The target was a PTS EIIB type-2 domain-containing protein from Actinomycetota. In bacterial phosphotransferase systems (PTS), EIIB domains pass a phosphoryl group to an incoming sugar.

Target sequence: MAKIVCVTSCITGIAHTYMAAEALEQAGKKLGHEVLVETQGSAGSNPFKQDVIDSADAVIFAVDLEVIGRDRFAGKPYIQVGVAKAIKSATELVEQVLEAAANGTAAKVGEAAPKAEAPAAAEKPSSGEKKGLFGGLFGKK

Starting design, an 85-residue minibinder: SREMERYVRLLLRIVEELSEEYGYEMYRELRRRLERLMDRGELDEDRFFEILESLRGKYDEEQYENAERIARFIMRQYRRAMAQQ

In silico complex, binder last:
Amino acid sequence: MAKIVCVTSCITGIAHTYMAAEALEQAGKKLGHEVLVETQGSAGSNPFKQDVIDSADAVIFAVDLEVIGRDRFAGKPYIQVGVAKAIKSATELVEQVLEAAANGTAAKVGEAAPKAEAPAAAEKPSSGEKKGLFGGLFGKK
Amino acid sequence: SREMERYVRLLLRIVEELSEEYGYEMYRELRRRLERLMDRGELDEDRFFEILESLRGKYDEEQYENAERIARFIMRQYRRAMAQQ
């Protein structure tokens, strides 16, 4: 059993914030994990106490807005997605964040994001653009 | 309590926002009955869940189940807030 804390917030209205929150809590129940959700936005919130956050194994930000008080989560492995993804795929997200935390591949809040998903930031190819061979791929082989 | 009424009004806003997709008549009945109890100062968790359960089977089953899950989530948020005070 793992502990996951989540934040949800939505730009288009309050209903999707709560649909995502419920979907994430149900995903935790289905998988045998403790999932707690803080909702943010115009509906008001009940922010987590810090000891709840400190005890968490991972964080899911399911947000369309900036996370209020993001520094409270500093150092925690996390993923960030939009609200719609959390509504549709909450079980997958819970599985993904726990796997990434266990493998050490998750980004951590407040630290430079790992670039594993992006190639080096456009470091130029070493000098020429030799890839312009149409890669031989254009021609039929 | 007044704090609970704040959370119940939040639920009504959520159901109202969804009502065009899920059920105008359920929202109207839920709002009417909950507002009556709040106006009389008689709303508590038992009566809230009695009203919610009384709507089972009267409206589309999927929409009722979605509303029930959100309502239970909101009541968990209320109870967590009270435990922190």
């Amino acid at each position: 059993m793992a502990k996951i804390v989540c934040v949800t917030s939505c730009i288009t209205g309050i209903a999707h914030t709560y649909m995502a929150a419920e979907a994430l809590e149900q995903a935790g129940k289905k998988l045998g994990h403790e999932v707690l959700v803080e909702t943010q936005g115009s509906a008001g919130s009940n922010p987590f106490k810090q000891d709840v956050i400190d005890s968490a194994d991972a964080v899911i930000f399911a947000v369309d807005l900036e996370v209020i008080g993001r520094d409270r989560f500093a150092g925690k492995p996390y993923i960030q997605v939009g609200v719609a993804k959390a509504i549709k795929s909450a079980t997958e997200l819970v599985e993904q964040v726990l796997e990434a935390a266990a493998n050490g591949t998750a980004a951590k809040v407040g630290e430079a994001a790992p670039k594993a998903e992006a190639p080096a930031a456009a470091e130029k190819p070493s000098s020429g653009e030799k890839k312009g061979l149409f890669g031989g791929l254009f021609g039929k082989k | 309590s007044r704090e609970m009424e704040r959370y119940v009004r939040l639920l009504l806003r959520i159901v109202e926002e969804l009502s065009e997709e899920y059920g105008y008549e359920m929202y109207r009945e839920l709002r009417r009955r909950l507002e009556r109890l709040m106006d009389r100062g008689e709303l508590d968790e038992d009566r809230f869940f009695e009203i919610l359960e009384s709507l089972r089977g009267k409206y589309d089953e999927e929409q009722y189940e979605n509303a029930e899950r959100i309502a239970r989530f909101i009541m968990r948020q209320y109870r967590r807030a009270m435990a922190q005070q």

The site lay along a target helix that ran from a largely nonpolar patch (I14, A15, Y18 and M19) to the acidic E22 and E25. The binder rested against it with its first and fourth helices. All structures and outcomes described here were computed, and none was measured. Each trial made one replacement in the current lead, which at first was the starting design.

## Trial 1: F73G

At first look, F73G seemed to hurt predicted binding. F73, in the binder's fourth helix, had lain across target Y18, A21, E22 and E25, and with glycine there the binder could not be placed reliably. Glycine removes the whole side chain and tends to loosen helices, so either effect could have contributed. F73 was retained.

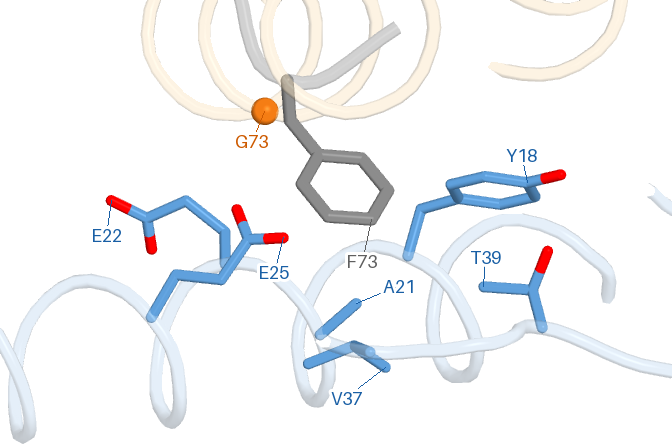
Binder F73G beside target Y18, A21, E22 and E25, with the old side chain in gray, the new residue in orange and target residues in blue. The close-ups each come from a single predicted structure, whose polar contacts are dashed; the text follows the consensus of the predictions, so the two can differ.

## Trial 2: F73I

The F73I variant's engagement with the target was predicted to fade sharply. Again no dependable arrangement emerged, leaving no new contacts to compare. Isoleucine is nonpolar, but shorter than phenylalanine and branched near the backbone, which suggested that hydrophobicity alone could not substitute for a flat ring. The replacement was discarded.

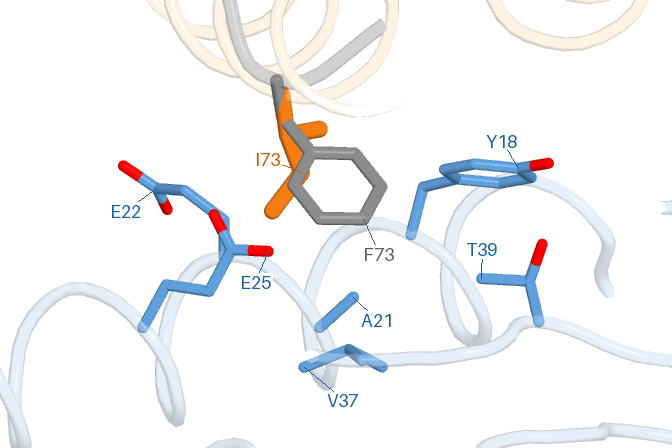
Binder F73I with target Y18, A21, E22 and E25.

## Trial 3: I74R

All told, the I74R variant was predicted to bind about as well as the current lead. I74, in the binder's fourth helix, had touched target Y18. Arginine preserved that contact and added a hydrogen bond, while binder I70 reached target Y18 and binder R80 reached target L36. The long arginine stem probably stood in for isoleucine, but the extra contacts brought no evident benefit, and I74 stayed.

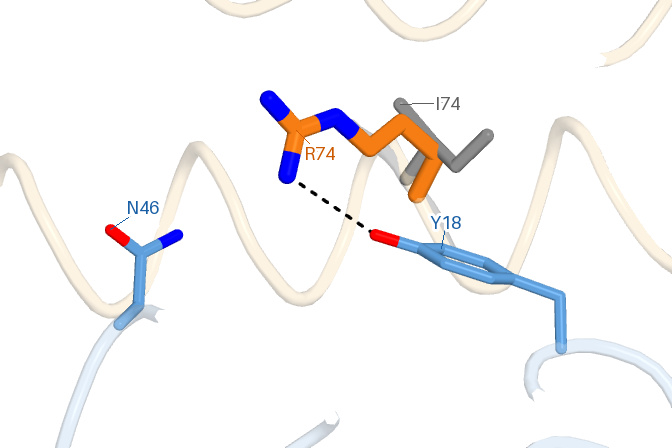
Binder I74R with target Y18 and N46.

## Trial 4: L10D

The model indicated that L10D strengthened the interface. Leucine, in the binder's first helix, had rested against target Y18, whereas aspartate only grazed target G44. Binder I70 gained contact with target Y18, and binder R13 lost contact with target I14. These changes did not readily explain the gain, although a short polar side chain may have suited the neighboring target loop. The variant became the current lead.

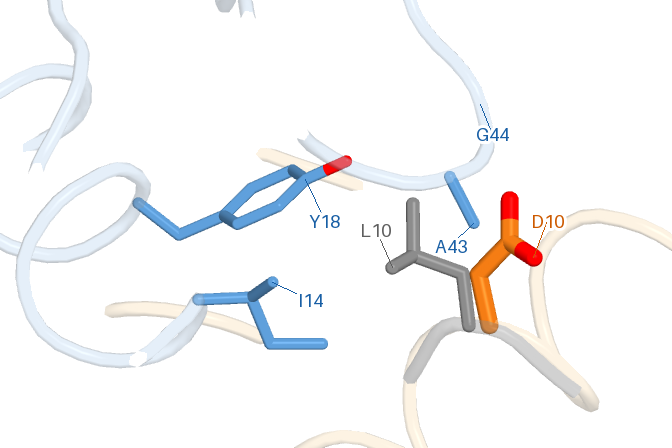
Binder L10D with target I14, Y18, A43 and G44.

## Trial 5: D10M

D10M amounted to a downgrade in predicted binding. Methionine exchanged aspartate's glancing contact with target G44 for packing against target Y18, much as leucine had packed. Both nonpolar residues had thus fared worse than aspartate, suggesting that covering the tyrosine from this position was of limited value. The binder kept D10.

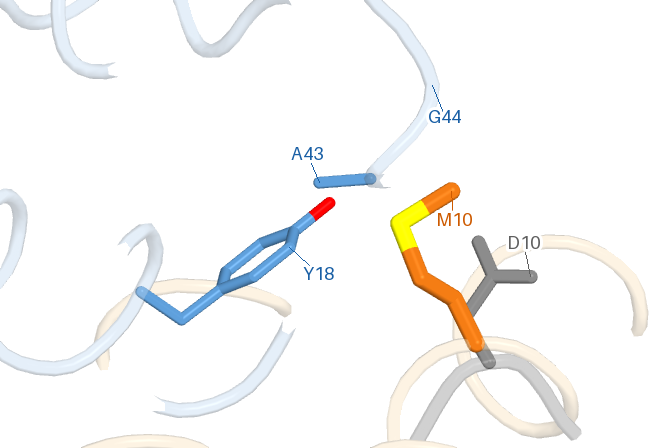
Binder D10M with target Y18, A43 and G44.

## Trial 6: F73Y

On inspection, F73Y appeared to hurt modelled binding. In the current lead, F73 touched target V37 and T39 as well as Y18, A21, E22 and E25. Tyrosine held the helix contacts but lost V37 and T39, while binder R13 regained target I14. The added hydroxyl may have been awkward to accommodate at the tip of the ring. Phenylalanine remained.

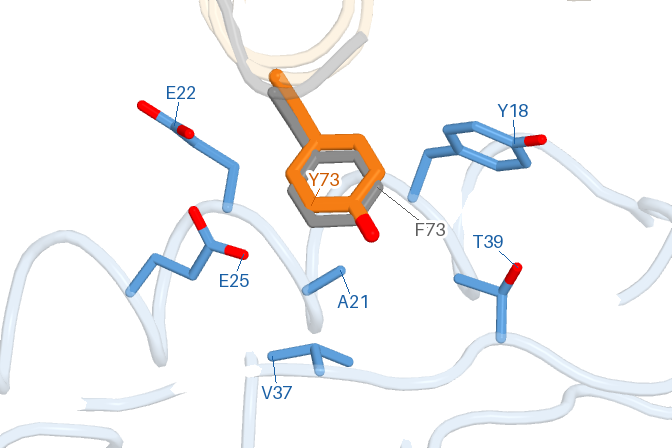
Binder F73Y with target Y18, A21, E22, E25, V37 and T39.

## Trial 7: I14W

With I14W, the binder's engagement was expected to fall steeply. Its own I14, in the first helix, had fitted against target I14, A15 and Y18, and the tryptophan variant yielded no trustworthy placement. The large indole ring probably needed more room than the facing helices allowed. The current lead was unchanged.

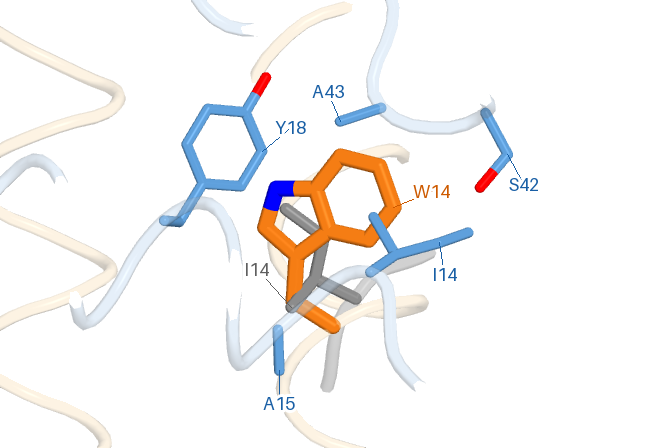
Binder I14W with target I14, A15 and Y18.

## Trial 8: E17Q

Overall, the E17Q variant was computed to bind more weakly. E17, in the binder's first helix, had hydrogen-bonded to the backbone of target I14 and A15. Glutamine kept those bonds and added another to the backbone of target T12, though it no longer packed against target I14. The exposed amide groups at the start of a helix favor a nearby negative charge, so losing that charge plausibly outweighed the extra bond. E17 was kept.

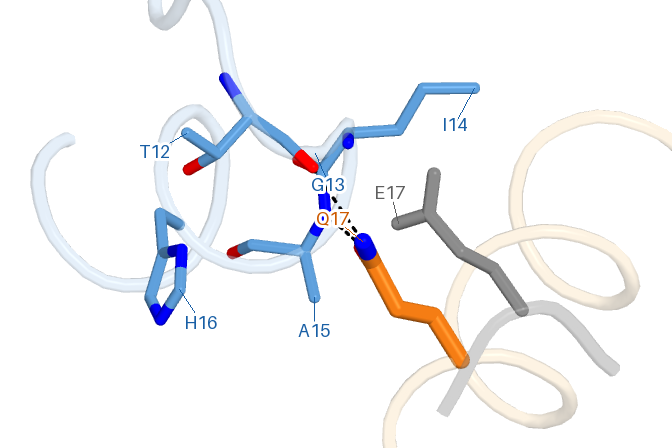
Binder E17Q with target T12, G13, I14 and A15.

## Trial 9: R69W

According to the model, R69W greatly weakened the interface. R69, in the binder's fourth helix, had lain against target E22, but with tryptophan the binder's position became uncertain. A bulky, rigid ring may have fitted poorly where a flexible, positive side chain had met an acidic surface. The replacement was dropped.

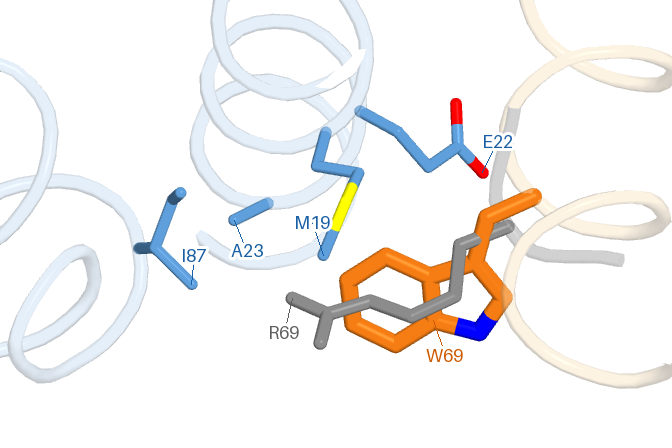
Binder R69W with target M19, E22, A23 and I87.

## Trial 10: R69Y

R69Y could be regarded as neutral for predicted binding. Tyrosine maintained arginine's contact with target E22 and also touched target M19 and A23. In this arrangement the position apparently tolerated an uncharged ring smaller than tryptophan's, perhaps because broader packing offset the lost charge. Without a clear gain, R69 stayed.

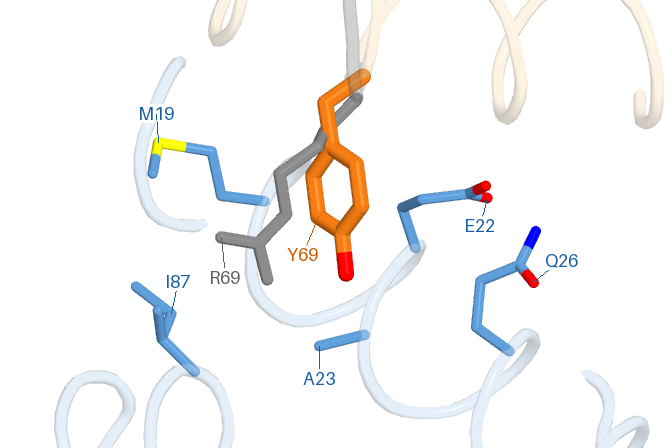
Binder R69Y with target M19, E22 and A23.

## Trial 11: N66I

On assessment, N66I seemed to help predicted binding greatly. Asparagine, in the binder's fourth helix, had touched target M19. With isoleucine the binding arrangement shifted, and the new side chain met F134 and F138 in the target's C-terminal tail. A nonpolar side chain plausibly gave those rings a better surface to settle on than an amide could.

The shift reached other positions too. Binder D10 gained contacts with target I14 and A43 and a hydrogen bond to target Y18. Binder L18 left target A15, binder F73 left target T39, and binder R76 lost a salt bridge to target E22. The benefit may therefore have reflected the whole rearrangement. N66I joined L10D in the current lead.

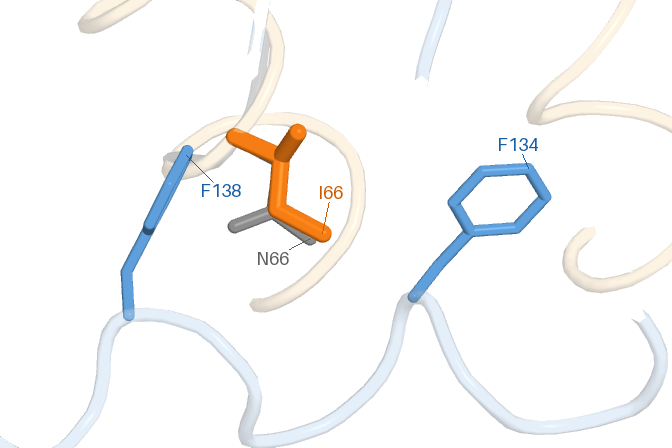
Binder N66I with target F134 and F138, the previous binder superimposed on the new arrangement.

## Trial 12: R69Y with I66 present

This time the R69Y variant's engagement was predicted to decline sharply. In the shifted complex, binder R69 had formed a salt bridge with target E22, packed against target F138 and bonded to its backbone, despite the nearby positive charge of target K141. Tyrosine touched E22 and bonded to the backbone of target A23, but gave up the salt bridge and the tail.

Binder L18 and Y22 also lost their respective contacts with target F134 and G135, while some earlier contacts returned, including binder L18 with target A15. Arginine had apparently become important for holding the tail, so a previously neutral replacement was now costly. R69 was retained.

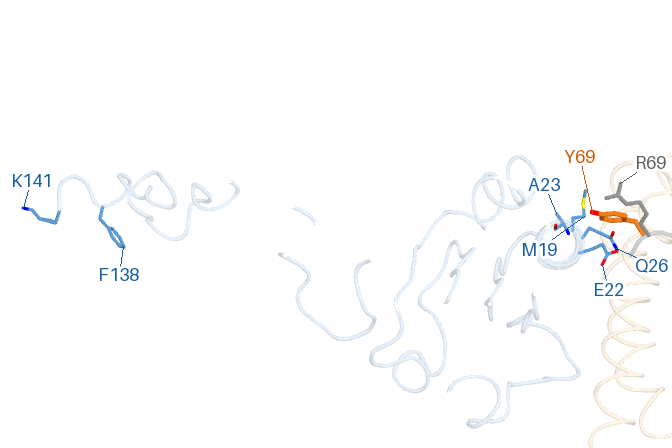
Binder R69Y with target E22, A23, F138 and K141.

## Trial 13: R76H

On balance, the R76H variant was expected to bind more weakly. R76, in the binder's fourth helix, had packed against target E25 and formed a salt bridge with it, whereas histidine offered only a hydrogen bond. Being shorter and mostly uncharged at neutral pH, histidine was probably a poorer partner for the carboxylate. R76 remained.

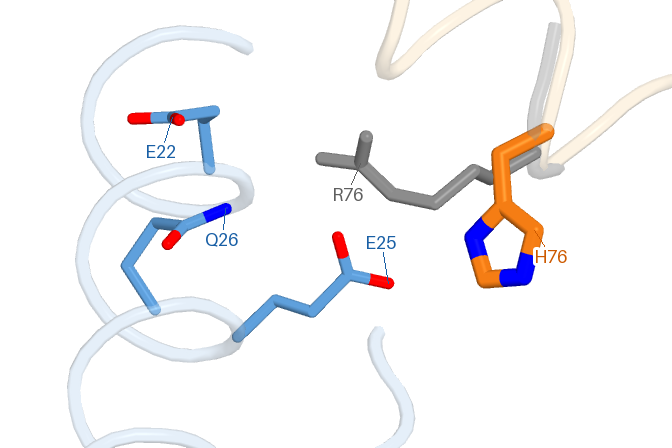
Binder R76H with target E22, E25 and Q26.

## Trial 14: I14V

The model showed I14V strengthening the interface. Valine in the binder's first helix touched target I14, A15 and Y18, just as isoleucine had. Elsewhere, binder D10 lost target A43 and binder I70 lost target E22, so the contacts alone did not explain the improvement. Together with the tryptophan result, it suggested a tight space that suited a smaller side chain. I14V was carried forward in the current lead.

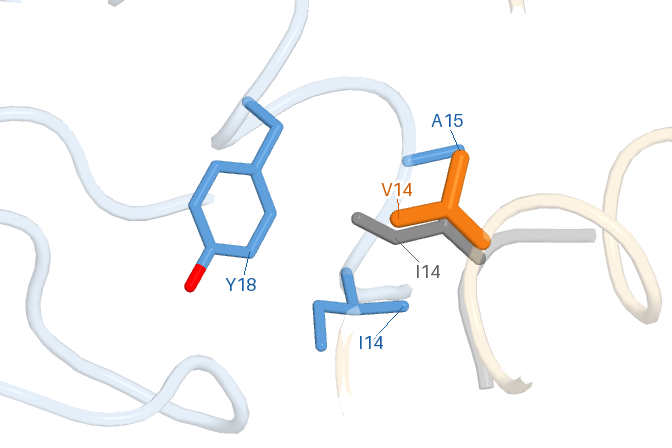
Binder I14V with target I14, A15 and Y18.

## Trial 15: R6Y

R6Y was best viewed as neutral for computed binding. R6, early in the binder's first helix, had hydrogen-bonded to target N46. Tyrosine made no persistent contact, and binder Y7 also lost its bond to N46. Such peripheral bonds probably contributed little, since water competes for exposed polar groups. The replacement was not adopted.

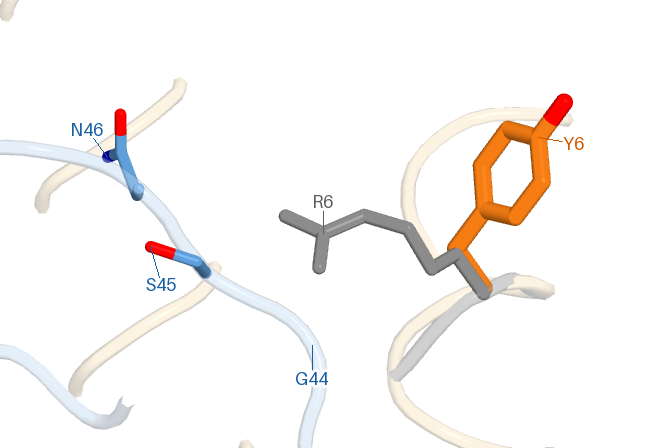
Binder R6Y with target G44, S45 and N46.

## Trial 16: R69P

On review, R69P appeared to hurt predicted binding. Proline still touched target E22 but lacked arginine's salt bridge and its contact with target F138. Binder L18 lost target F134, and binder E21 lost its bonds to the backbone of target F134 and G135. Binder F73 gained target V37 and binder R76 formed a salt bridge with target E22, but these evidently did not compensate. A looser hold on the tail was a likely cause, and proline may also have strained the fourth helix. Arginine stayed.

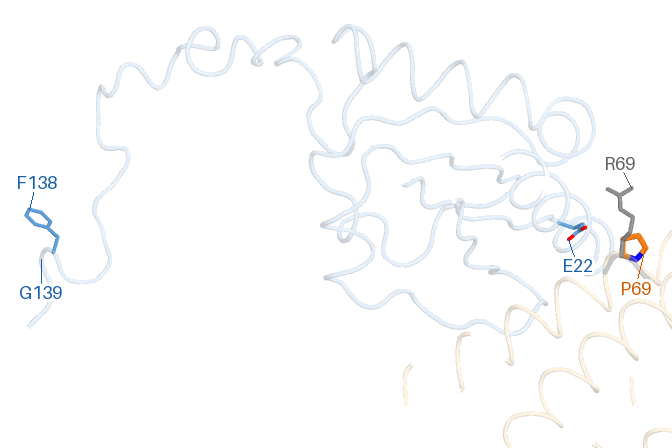
Binder R69P with target E22, F138 and G139.

## Trial 17: R6K

The R6K variant's engagement was predicted to remain about steady. Lysine preserved the positive charge but lost the hydrogen bond to target N46 and found no lasting partner. As with tyrosine, the result suggested that this bond was dispensable. The current lead kept R6.

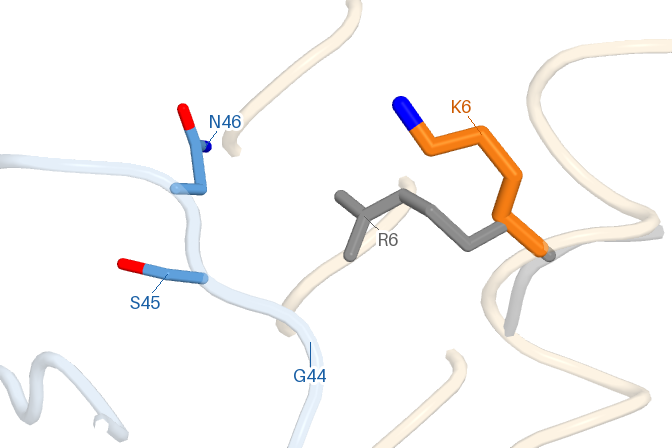
Binder R6K with target G44, S45 and N46.

## The final design and the target's preferences

The best design carried L10D, I14V and N66I. It was predicted to bind far better than the starting design, and its interface was modelled with confidence.

Final sequence: SREMERYVRDLLRVVEELSEEYGYEMYRELRRRLERLMDRGELDEDRFFEILESLRGKYDEEQYEIAERIARFIMRQYRRAMAQQ

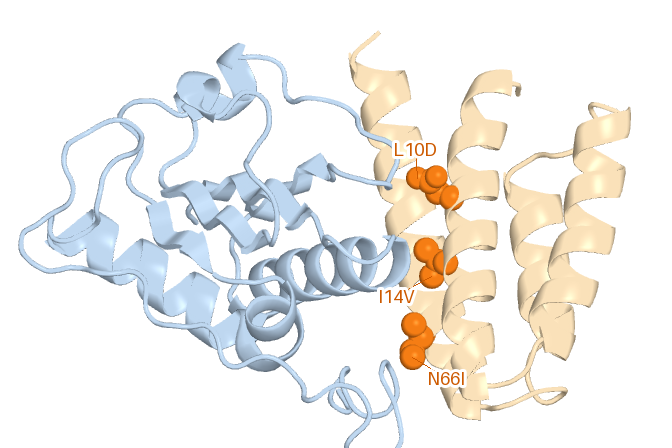
The whole final complex, with the target in pale blue, the binder in pale orange and the changed side chains D10, V14 and I66 as orange spheres.

On the binder's first helix, the predictions favored a small nonpolar residue at position 14 against target I14, A15 and Y18, flanked by two acidic residues. Binder E17 capped the start of the target helix, and binder D10 bonded to target Y18 and the backbone of target G44.

On the fourth helix, they favored phenylalanine at 73 across the target helix, isoleucine at 66 against target M19, F134 and F138, and arginines at 69 and 76 paired with target E22 and E25, respectively. Binder L18, E21, Y22 and E62 also met the tail, although none was varied. Binder positions 6 and 74 tolerated the replacements tried.

The predictions disfavored great bulk at binder position 14, leucine or methionine at 10, loss of charge at 17 or 76, and even a conservative change at 73. They also disfavored giving up arginine at 69 once the target's tail lay against it.